How do you grip a surface that mixes exposed aromatic and aliphatic side chains with arginines and glutamates? A binder has to cover the greasy parts without stranding the charges beside them. That is the problem posed by this site on NusG, a transcription termination and antitermination protein from a Planctomycetota bacterium.

Here is the target: MKWYFVRCQSGREDSIARNAMTRLKIAGLVDVVPQILVPFERVTDLKNGKKRTVNRKLYPGYLMIQADIDDEEDVRTHKVRGTLRQVNGMREFLGSRGEATALTESEVSAILSRMSDAEARPQVNIGMQKGDLVKIKSGAFDGFDGAVDEVNPDKGTVKVIVTIFGRPTPVELEYWEVEAV

And here is our starting antibody Fv: VH: DVQLQESGPSLVKPSQTLSLTCSVTGDSNPFSQRSWIRKFPGNRLEYMGFVLGERYTEYNPSLKSRISITRDTSKNQYYLDLNSVTTEDTATYYCANLPNGYWGQGTLVTVSA VL: DIVLTQSPATLSVTPGNSVSLSCRASQSVENDLHWYQQKSHESPRLLIKYTNQLQSGIPSRFSGSGSGTDFTLSINSVETEDFGMYFCQQNWSSPSTFGGGTKLEIK

The two are predicted to dock like this:
């Protein structure tokens, strides 16, 4: 059982995947195609002072399909391909001359691991880098100016150097607690 | 905001390999489709090929034995190698993320002796 | 390879008037036809994706229509900033291909 990329219309990946699984189920092919995935990651950003988490697709315009289609002469392979052709917005398996090219085990493992991490720890798009000037907007240091020293996307935090009574003081803050100057 | 920037030589001699780098900033998804497109004198655009995921590639058949597209996901970079260039390979080369409509600024590469 | 034929090659227009640019494919590309604008010394800019989907940040005076083999980019009330080259692109069949372009110029 291997994984494959299949092209589809960008922006409709989730509905196409659902429709494809529905048609495969009706055709009795779920044992040949047990899964269709739309790989995504979670991204958290701050717009207008509000924390927002969205799913970002890892492969816009593509699906991942787990299938047993190695034998192009197998009647079940033909039925899978025929069934998938009926799905509006679904295109062809990636590959050459009608043979699908399977993903490597390392590629599949990396993608599945990235999806699991995204569900547990969304990656944060902080939009800041070392040296940026910021103003602290909450907490004990509300109203202070500082410079970004370190950005930690995994935690959603930034380290800001604030001068307090003439002393540079490192302060770790959540990314939404600062605003670019 | 996603930014793509091409880098590499602006002049390459015939029969050599043209090598370009695309650096991507502002996008943490290194697995997206990444393409190379070139524009010849006279405004003709040619899609050269793409990489998708870690290593899936497709190339324009017109270039198939001369082209290689690779990527380094840890650096958010991807690369074009075009072997055995001739003066007909003189063009502006773009890196692009086509599904999202992002293009680099383009770099003119002249092939001449 | 799917050949995209754009017509006319050059279109001269007075600002304020409306125009239509044609792209014809040598075989069906379904709706997988996209429109780009490119001004001198700039990168291509995506205007329309999938025949008729306006890209974010593109003015609503741009619109796309068609299906299969015949596609149209329409610009309602052309502005001076709209002059430049326009390309169609198909991504239905590998390799992806571009049309030869239409130059939109001031009359």

Everything I say about binding comes from a model that predicts structures, and none of it from the bench. Numbering runs sequentially along each chain. Antibody residues always carry their chain's name, so a bare residue belongs to the target. We compare each mutant with the incumbent, the best design so far.

We begin with heavy-chain P to D at position 30 and G to I at 53. The proline grazes R114, and the glycine grazes Y59. The modelled interface deteriorates. The isoleucine packs against F5 and Y59, but the aspartate finds no steady partner, and the pose shifts, breaking hydrogen bonds to R56, L58 and R114. Perhaps the added bulk displaces the antibody.

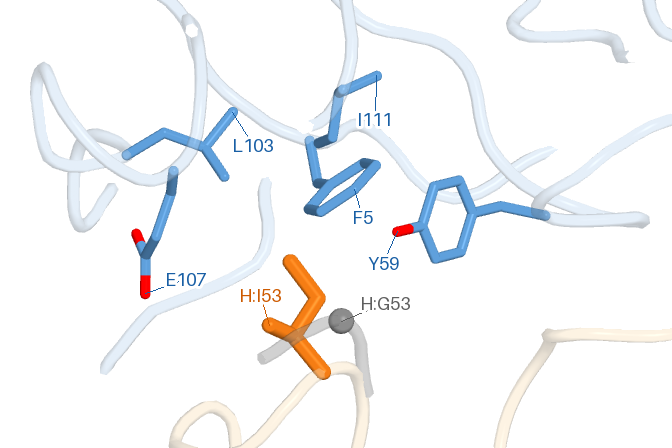
Heavy-chain G to I at 53 near F5 and Y59, with the old side chain gray, the new one orange and target residues blue. Only one of the repeated predictions is pictured each time, with dashes for its possible hydrogen bonds; a bond that most other predictions lack is treated as absent in the text.

Now take heavy-chain G to T at that same position 53, with light-chain S to L at 94, where the serine has no steady contact. The modelled interface improves, and this becomes the incumbent. The threonine only brushes F5 and Y59, while the leucine lies against R7. Arginine's hydrocarbon stem can suit a greasy neighbour, though either mutation could be responsible.

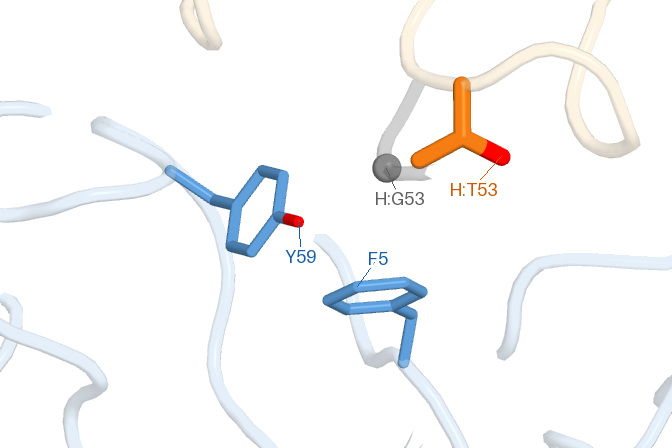
Heavy-chain G to T at 53, with F5 and Y59.

Next come heavy-chain L to F at 52 and Y to V at 56. The leucine sits against F5, Y59 and Y62; the tyrosine covers F5, L94, T101 and L103 and hydrogen-bonds to the T101 backbone. The modelled interface deteriorates sharply. Phenylalanine keeps the leucine's partners and adds L94, but valine reaches only L94. It is probably too short for this patch.

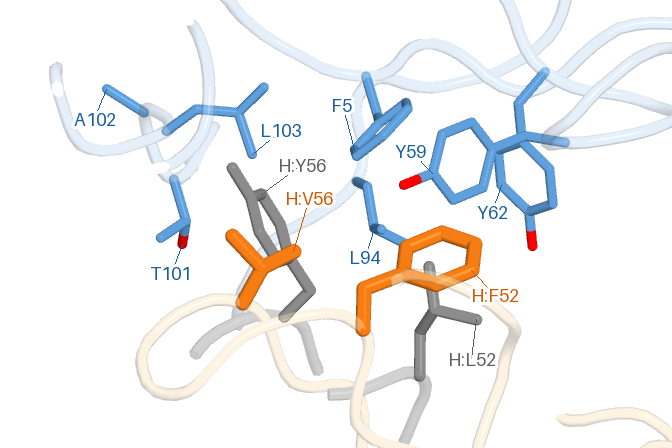
Heavy-chain L to F at 52 and Y to V at 56, amid F5, Y59, Y62, L94, T101 and L103.

Consider heavy-chain Q to E at 33 and light-chain W to Y at 92. The glutamine packs and hydrogen-bonds with Y62; the tryptophan rests on R91, its backbone bonded to R7. Here the modelled interface improves, and we keep both. The replacements make the same contacts, but light-chain E30 gains a salt bridge to R91 and light-chain N31 a hydrogen bond to Q9. The smaller ring may let those neighbours settle closer.

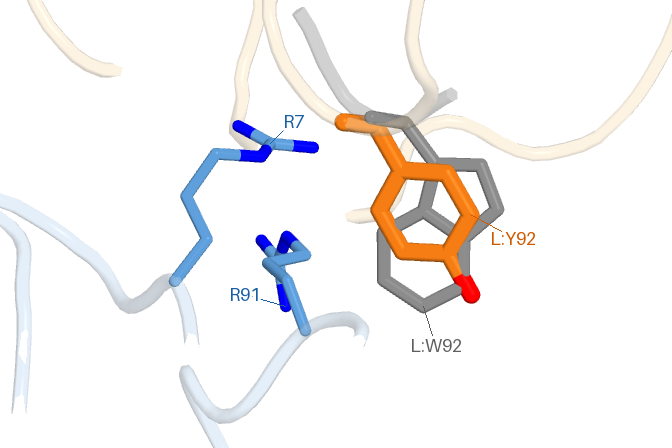
Light-chain W to Y at 92, with R7 and R91.

Heavy-chain Y to L at 56 comes with light-chain Y to N at 50. The first tyrosine now bonds to the backbone of T101 through L103; the second contacts Q9 and the S10 backbone. The modelled interface holds level, so the incumbent stays. Leucine retains packing on F5 and T101, while asparagine keeps both partners and adds a hydrogen bond to Q9, possibly offsetting the losses.

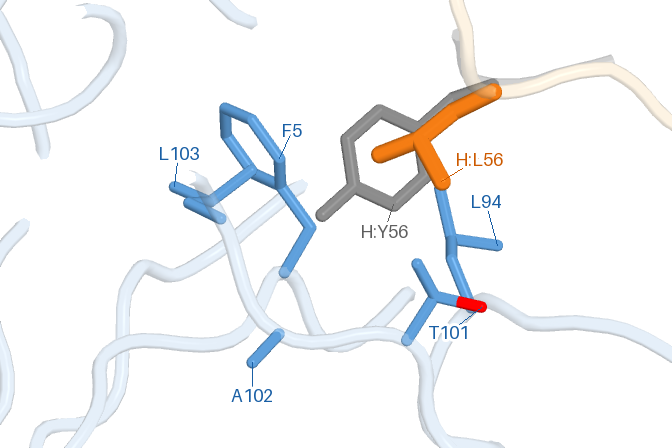
Heavy-chain Y to L at 56, with F5, L94 and T101 through L103.

What about heavy-chain F to Y at 31 and P to V at 99? The phenylalanine packs against L58, Y59 and R114, and the proline skims S10. We get no real change in the modelled interface. The new hydroxyl bonds to R114 and the valine meets P60, but heavy-chain D27 loses its salt bridge to R56. Gains and losses may cancel.

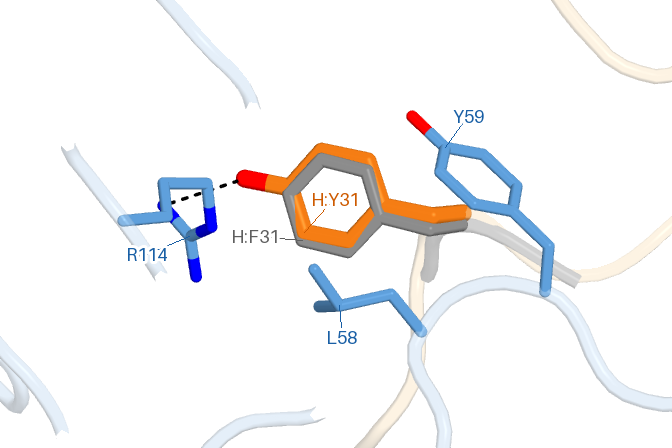
Heavy-chain F to Y at 31, with L58, Y59 and R114.

We return to the tyrosine covering F5 and L103, with heavy-chain Y to M at 56, alongside light-chain D to N at 32, which replaces a salt-bridge partner of R91. The modelled interface deteriorates. Methionine preserves the packing without the backbone bonds, asparagine hardly reaches R91, and light-chain N31 releases Q9. Since leucine also lacked those backbone bonds, I suspect the light-chain losses.

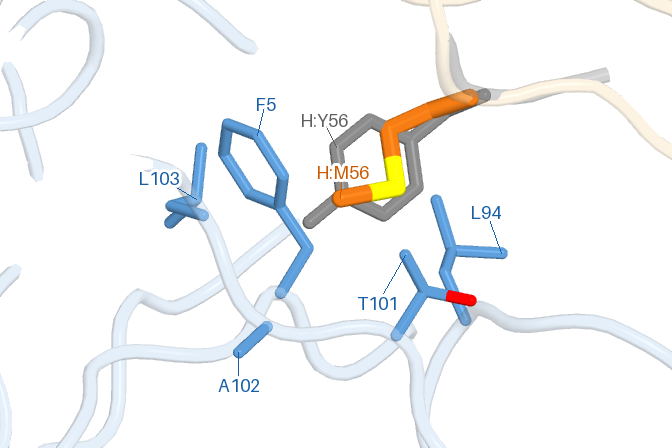
Heavy-chain Y to M at 56, with F5, L94, T101 and L103.

In the light chain, try N to P at 31 and L to D at 94. The asparagine bonds to Q9, and the leucine touches R7 and E92. The result is a large deterioration of the modelled interface. Aspartate forms a salt bridge with R7, but proline makes no steady contact, and the links from light-chain E30 to R91 and light-chain Y92 to R7 disappear. Proline may distort its loop, and the acid may be uncomfortable near E92.

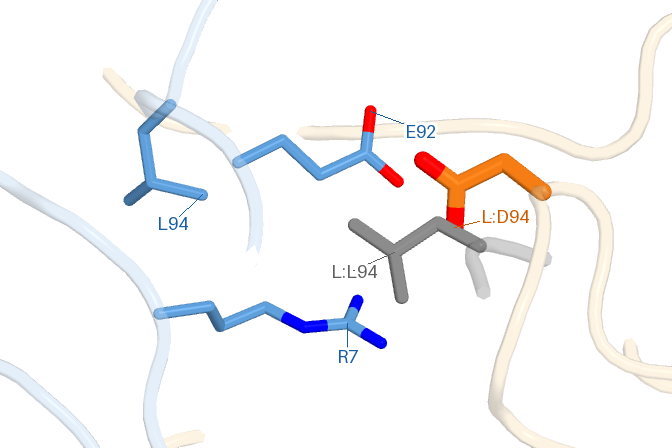
Light-chain L to D at 94, with the target's R7, E92 and L94.

Now we have heavy-chain F to R at 50, where the ring packs on Y62, and light-chain N to D at 91, where the backbone bonds to R7. The modelled interface improves, giving a new incumbent. Aspartate keeps that bond and adds a salt bridge to R7, a plausible gain. The arginine, however, puts a positive charge near R7, and its contacts do not explain the improvement.

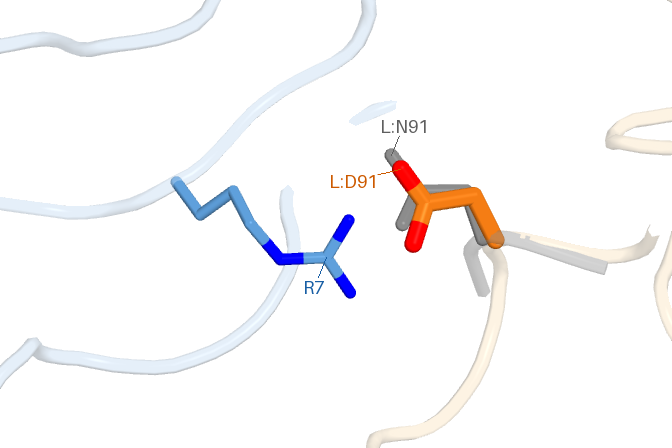
Light-chain N to D at 91, with R7.

Two tyrosines change next: heavy-chain Y to F at 56, on the patch around L103, and light-chain Y to I at 92, which contacts R7 and R91. The modelled interface is essentially unchanged, and we keep neither. Phenylalanine retains the packing, and isoleucine keeps both arginine contacts. The heavy-chain hydroxyl's backbone bonds therefore look dispensable.

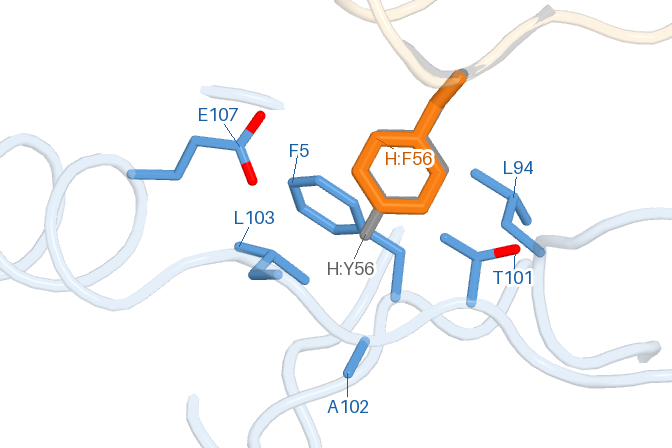
Heavy-chain Y to F at 56, with F5, L94 and T101 through L103.

Heavy-chain D to Y at 27 and light-chain D to E at 32 replace two acids. The first pairs with R56, close to the like-charged D45, and the second with R91. This time the modelled interface deteriorates. Tyrosine packs on V43 and R56 and hydrogen-bonds to the latter. Glutamate keeps the salt bridge, but light-chain N31 again loses Q9, so length may matter here as well as charge.

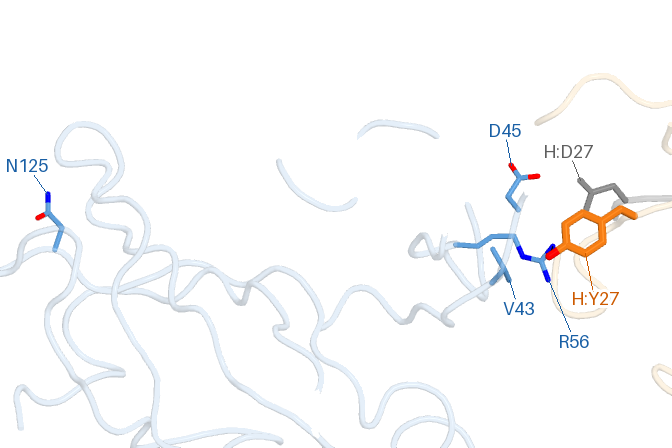
Heavy-chain D to Y at 27, with V43, D45 and R56.

Take heavy-chain D to N at 27, again replacing the partner of R56, with light-chain L to I at 94, beside R7 and E92. The modelled interface stays about the same, and the incumbent remains. Asparagine bonds to N125 instead, and isoleucine touches only E92. Relief from repulsion by D45 may compensate for the lost salt bridge.

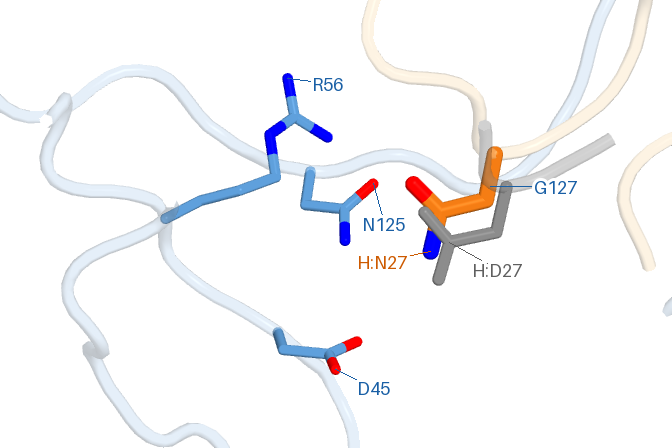
Heavy-chain D to N at 27, with D45, R56 and N125.

Then come heavy-chain F to M at 31, replacing the ring against L58, Y59 and R114, and T to G at 53, reversing our earlier mutation near F5 and Y59. The modelled interface deteriorates. Methionine holds only Y59, and glycine merely grazes that same residue. Thinner packing is the likely cost, though we cannot apportion it.

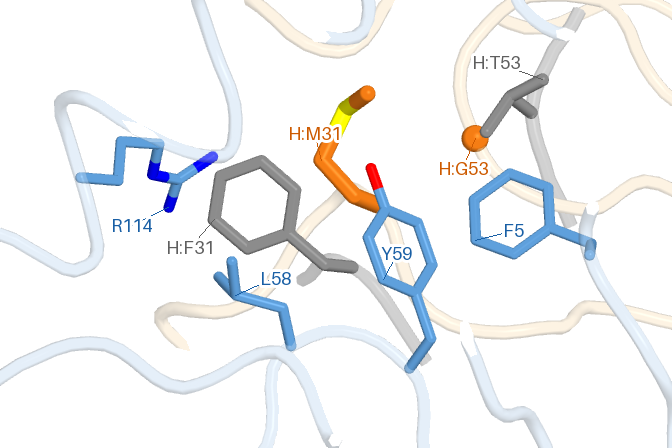
Heavy-chain F to M at 31 and T to G at 53, with F5, L58, Y59 and R114.

Now pair heavy-chain T to I at 53, where contact is light, with light-chain E to L at 30, where the acid pairs with R91. The modelled interface suffers a steep deterioration. Isoleucine packs on F5, Y59 and E107, but leucine has no steady partner, and light-chain Y92 and light-chain L94 both release R7. Crowding on one side and a lost charge pair on the other could both contribute.

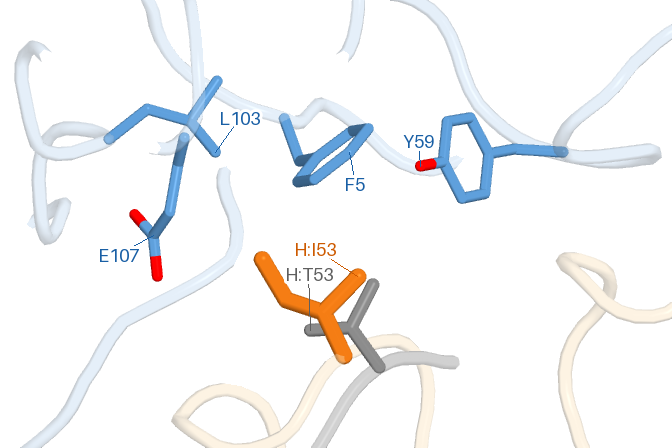
Heavy-chain T to I at 53, with F5, Y59 and E107.

Another mutant carries heavy-chain L to I at 52 and T to W at 53. The leucine contacts F5, Y59 and Y62, and the threonine brushes the first two. The modelled interface deteriorates. Tryptophan spreads across F5, Y59, L94, L103 and E107, hydrogen-bonding to the glutamate. Yet isoleucine loses F5 and Y59, and heavy-chain Y56 loses F5, so the large ring seems to displace its neighbours.

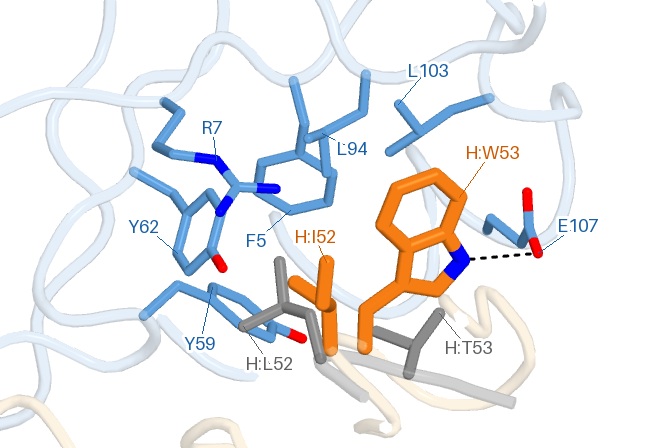
Heavy-chain L to I at 52 and T to W at 53, amid F5, Y59, Y62, L103 and E107.

Consider light-chain D to E at 91 and Y to L at 92. Both old residues bond to R7 through their backbones; the aspartate also salt-bridges it, and the tyrosine packs on R91. The modelled interface neither improves nor deteriorates appreciably. Glutamate keeps only the backbone bond, and leucine only the packing. New hydrogen bonds from light-chain K49 and light-chain Y50 to S10 may make up the difference.

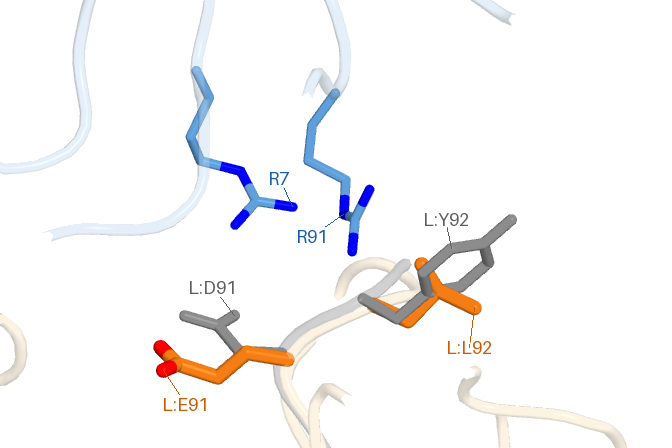
Light-chain D to E at 91 and Y to L at 92, with R7 and R91.

The incumbent thus stands as our overall best, with a confidently predicted interface far better than the starting one. It carries heavy-chain E33, R50 and T53, and light-chain D91, Y92 and L94.

Here is its sequence: VH: DVQLQESGPSLVKPSQTLSLTCSVTGDSNPFSERSWIRKFPGNRLEYMGRVLTERYTEYNPSLKSRISITRDTSKNQYYLDLNSVTTEDTATYYCANLPNGYWGQGTLVTVSA VL: DIVLTQSPATLSVTPGNSVSLSCRASQSVENDLHWYQQKSHESPRLLIKYTNQLQSGIPSRFSGSGSGTDFTLSINSVETEDFGMYFCQQDYSLPSTFGGGTKLEIK

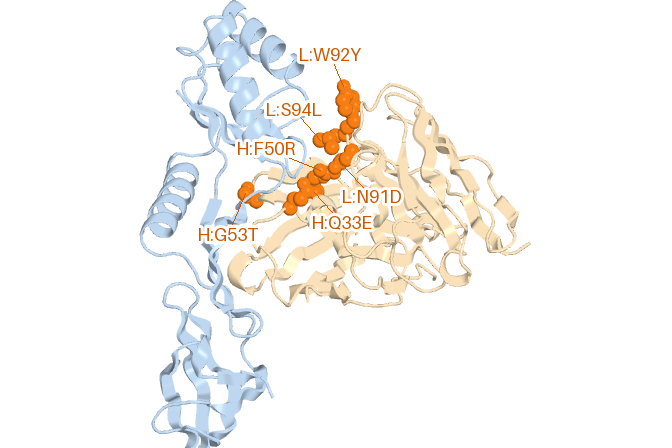
The whole final complex, with the target pale blue, the antibody pale orange and side chains that differ from the start as orange spheres.

So what does this target want? Remembering that the mutations came in pairs, the predictions favor heavy-chain packing: a ring at 31 against L58, Y59 and R114, leucine at 52 against F5, Y59 and Y62, and a modest threonine at 53. Heavy-chain 56 suits a sizeable hydrophobic side chain over F5 and T101, with the hydroxyl optional.

In the light chain, they favor glutamate at 30 and aspartate at 32 facing R91, with asparagine at 31 bonded to Q9. Near R7, they accept either acid at 91, tyrosine or a branched aliphatic at 92, and leucine or isoleucine at 94.

They argue against bulk at heavy-chain 53, valine at heavy-chain 56, stripping the acids from around R91, and combining proline at light-chain 31 with aspartate at light-chain 94. Above all, they favor side chains that fit without costing their neighbours a contact.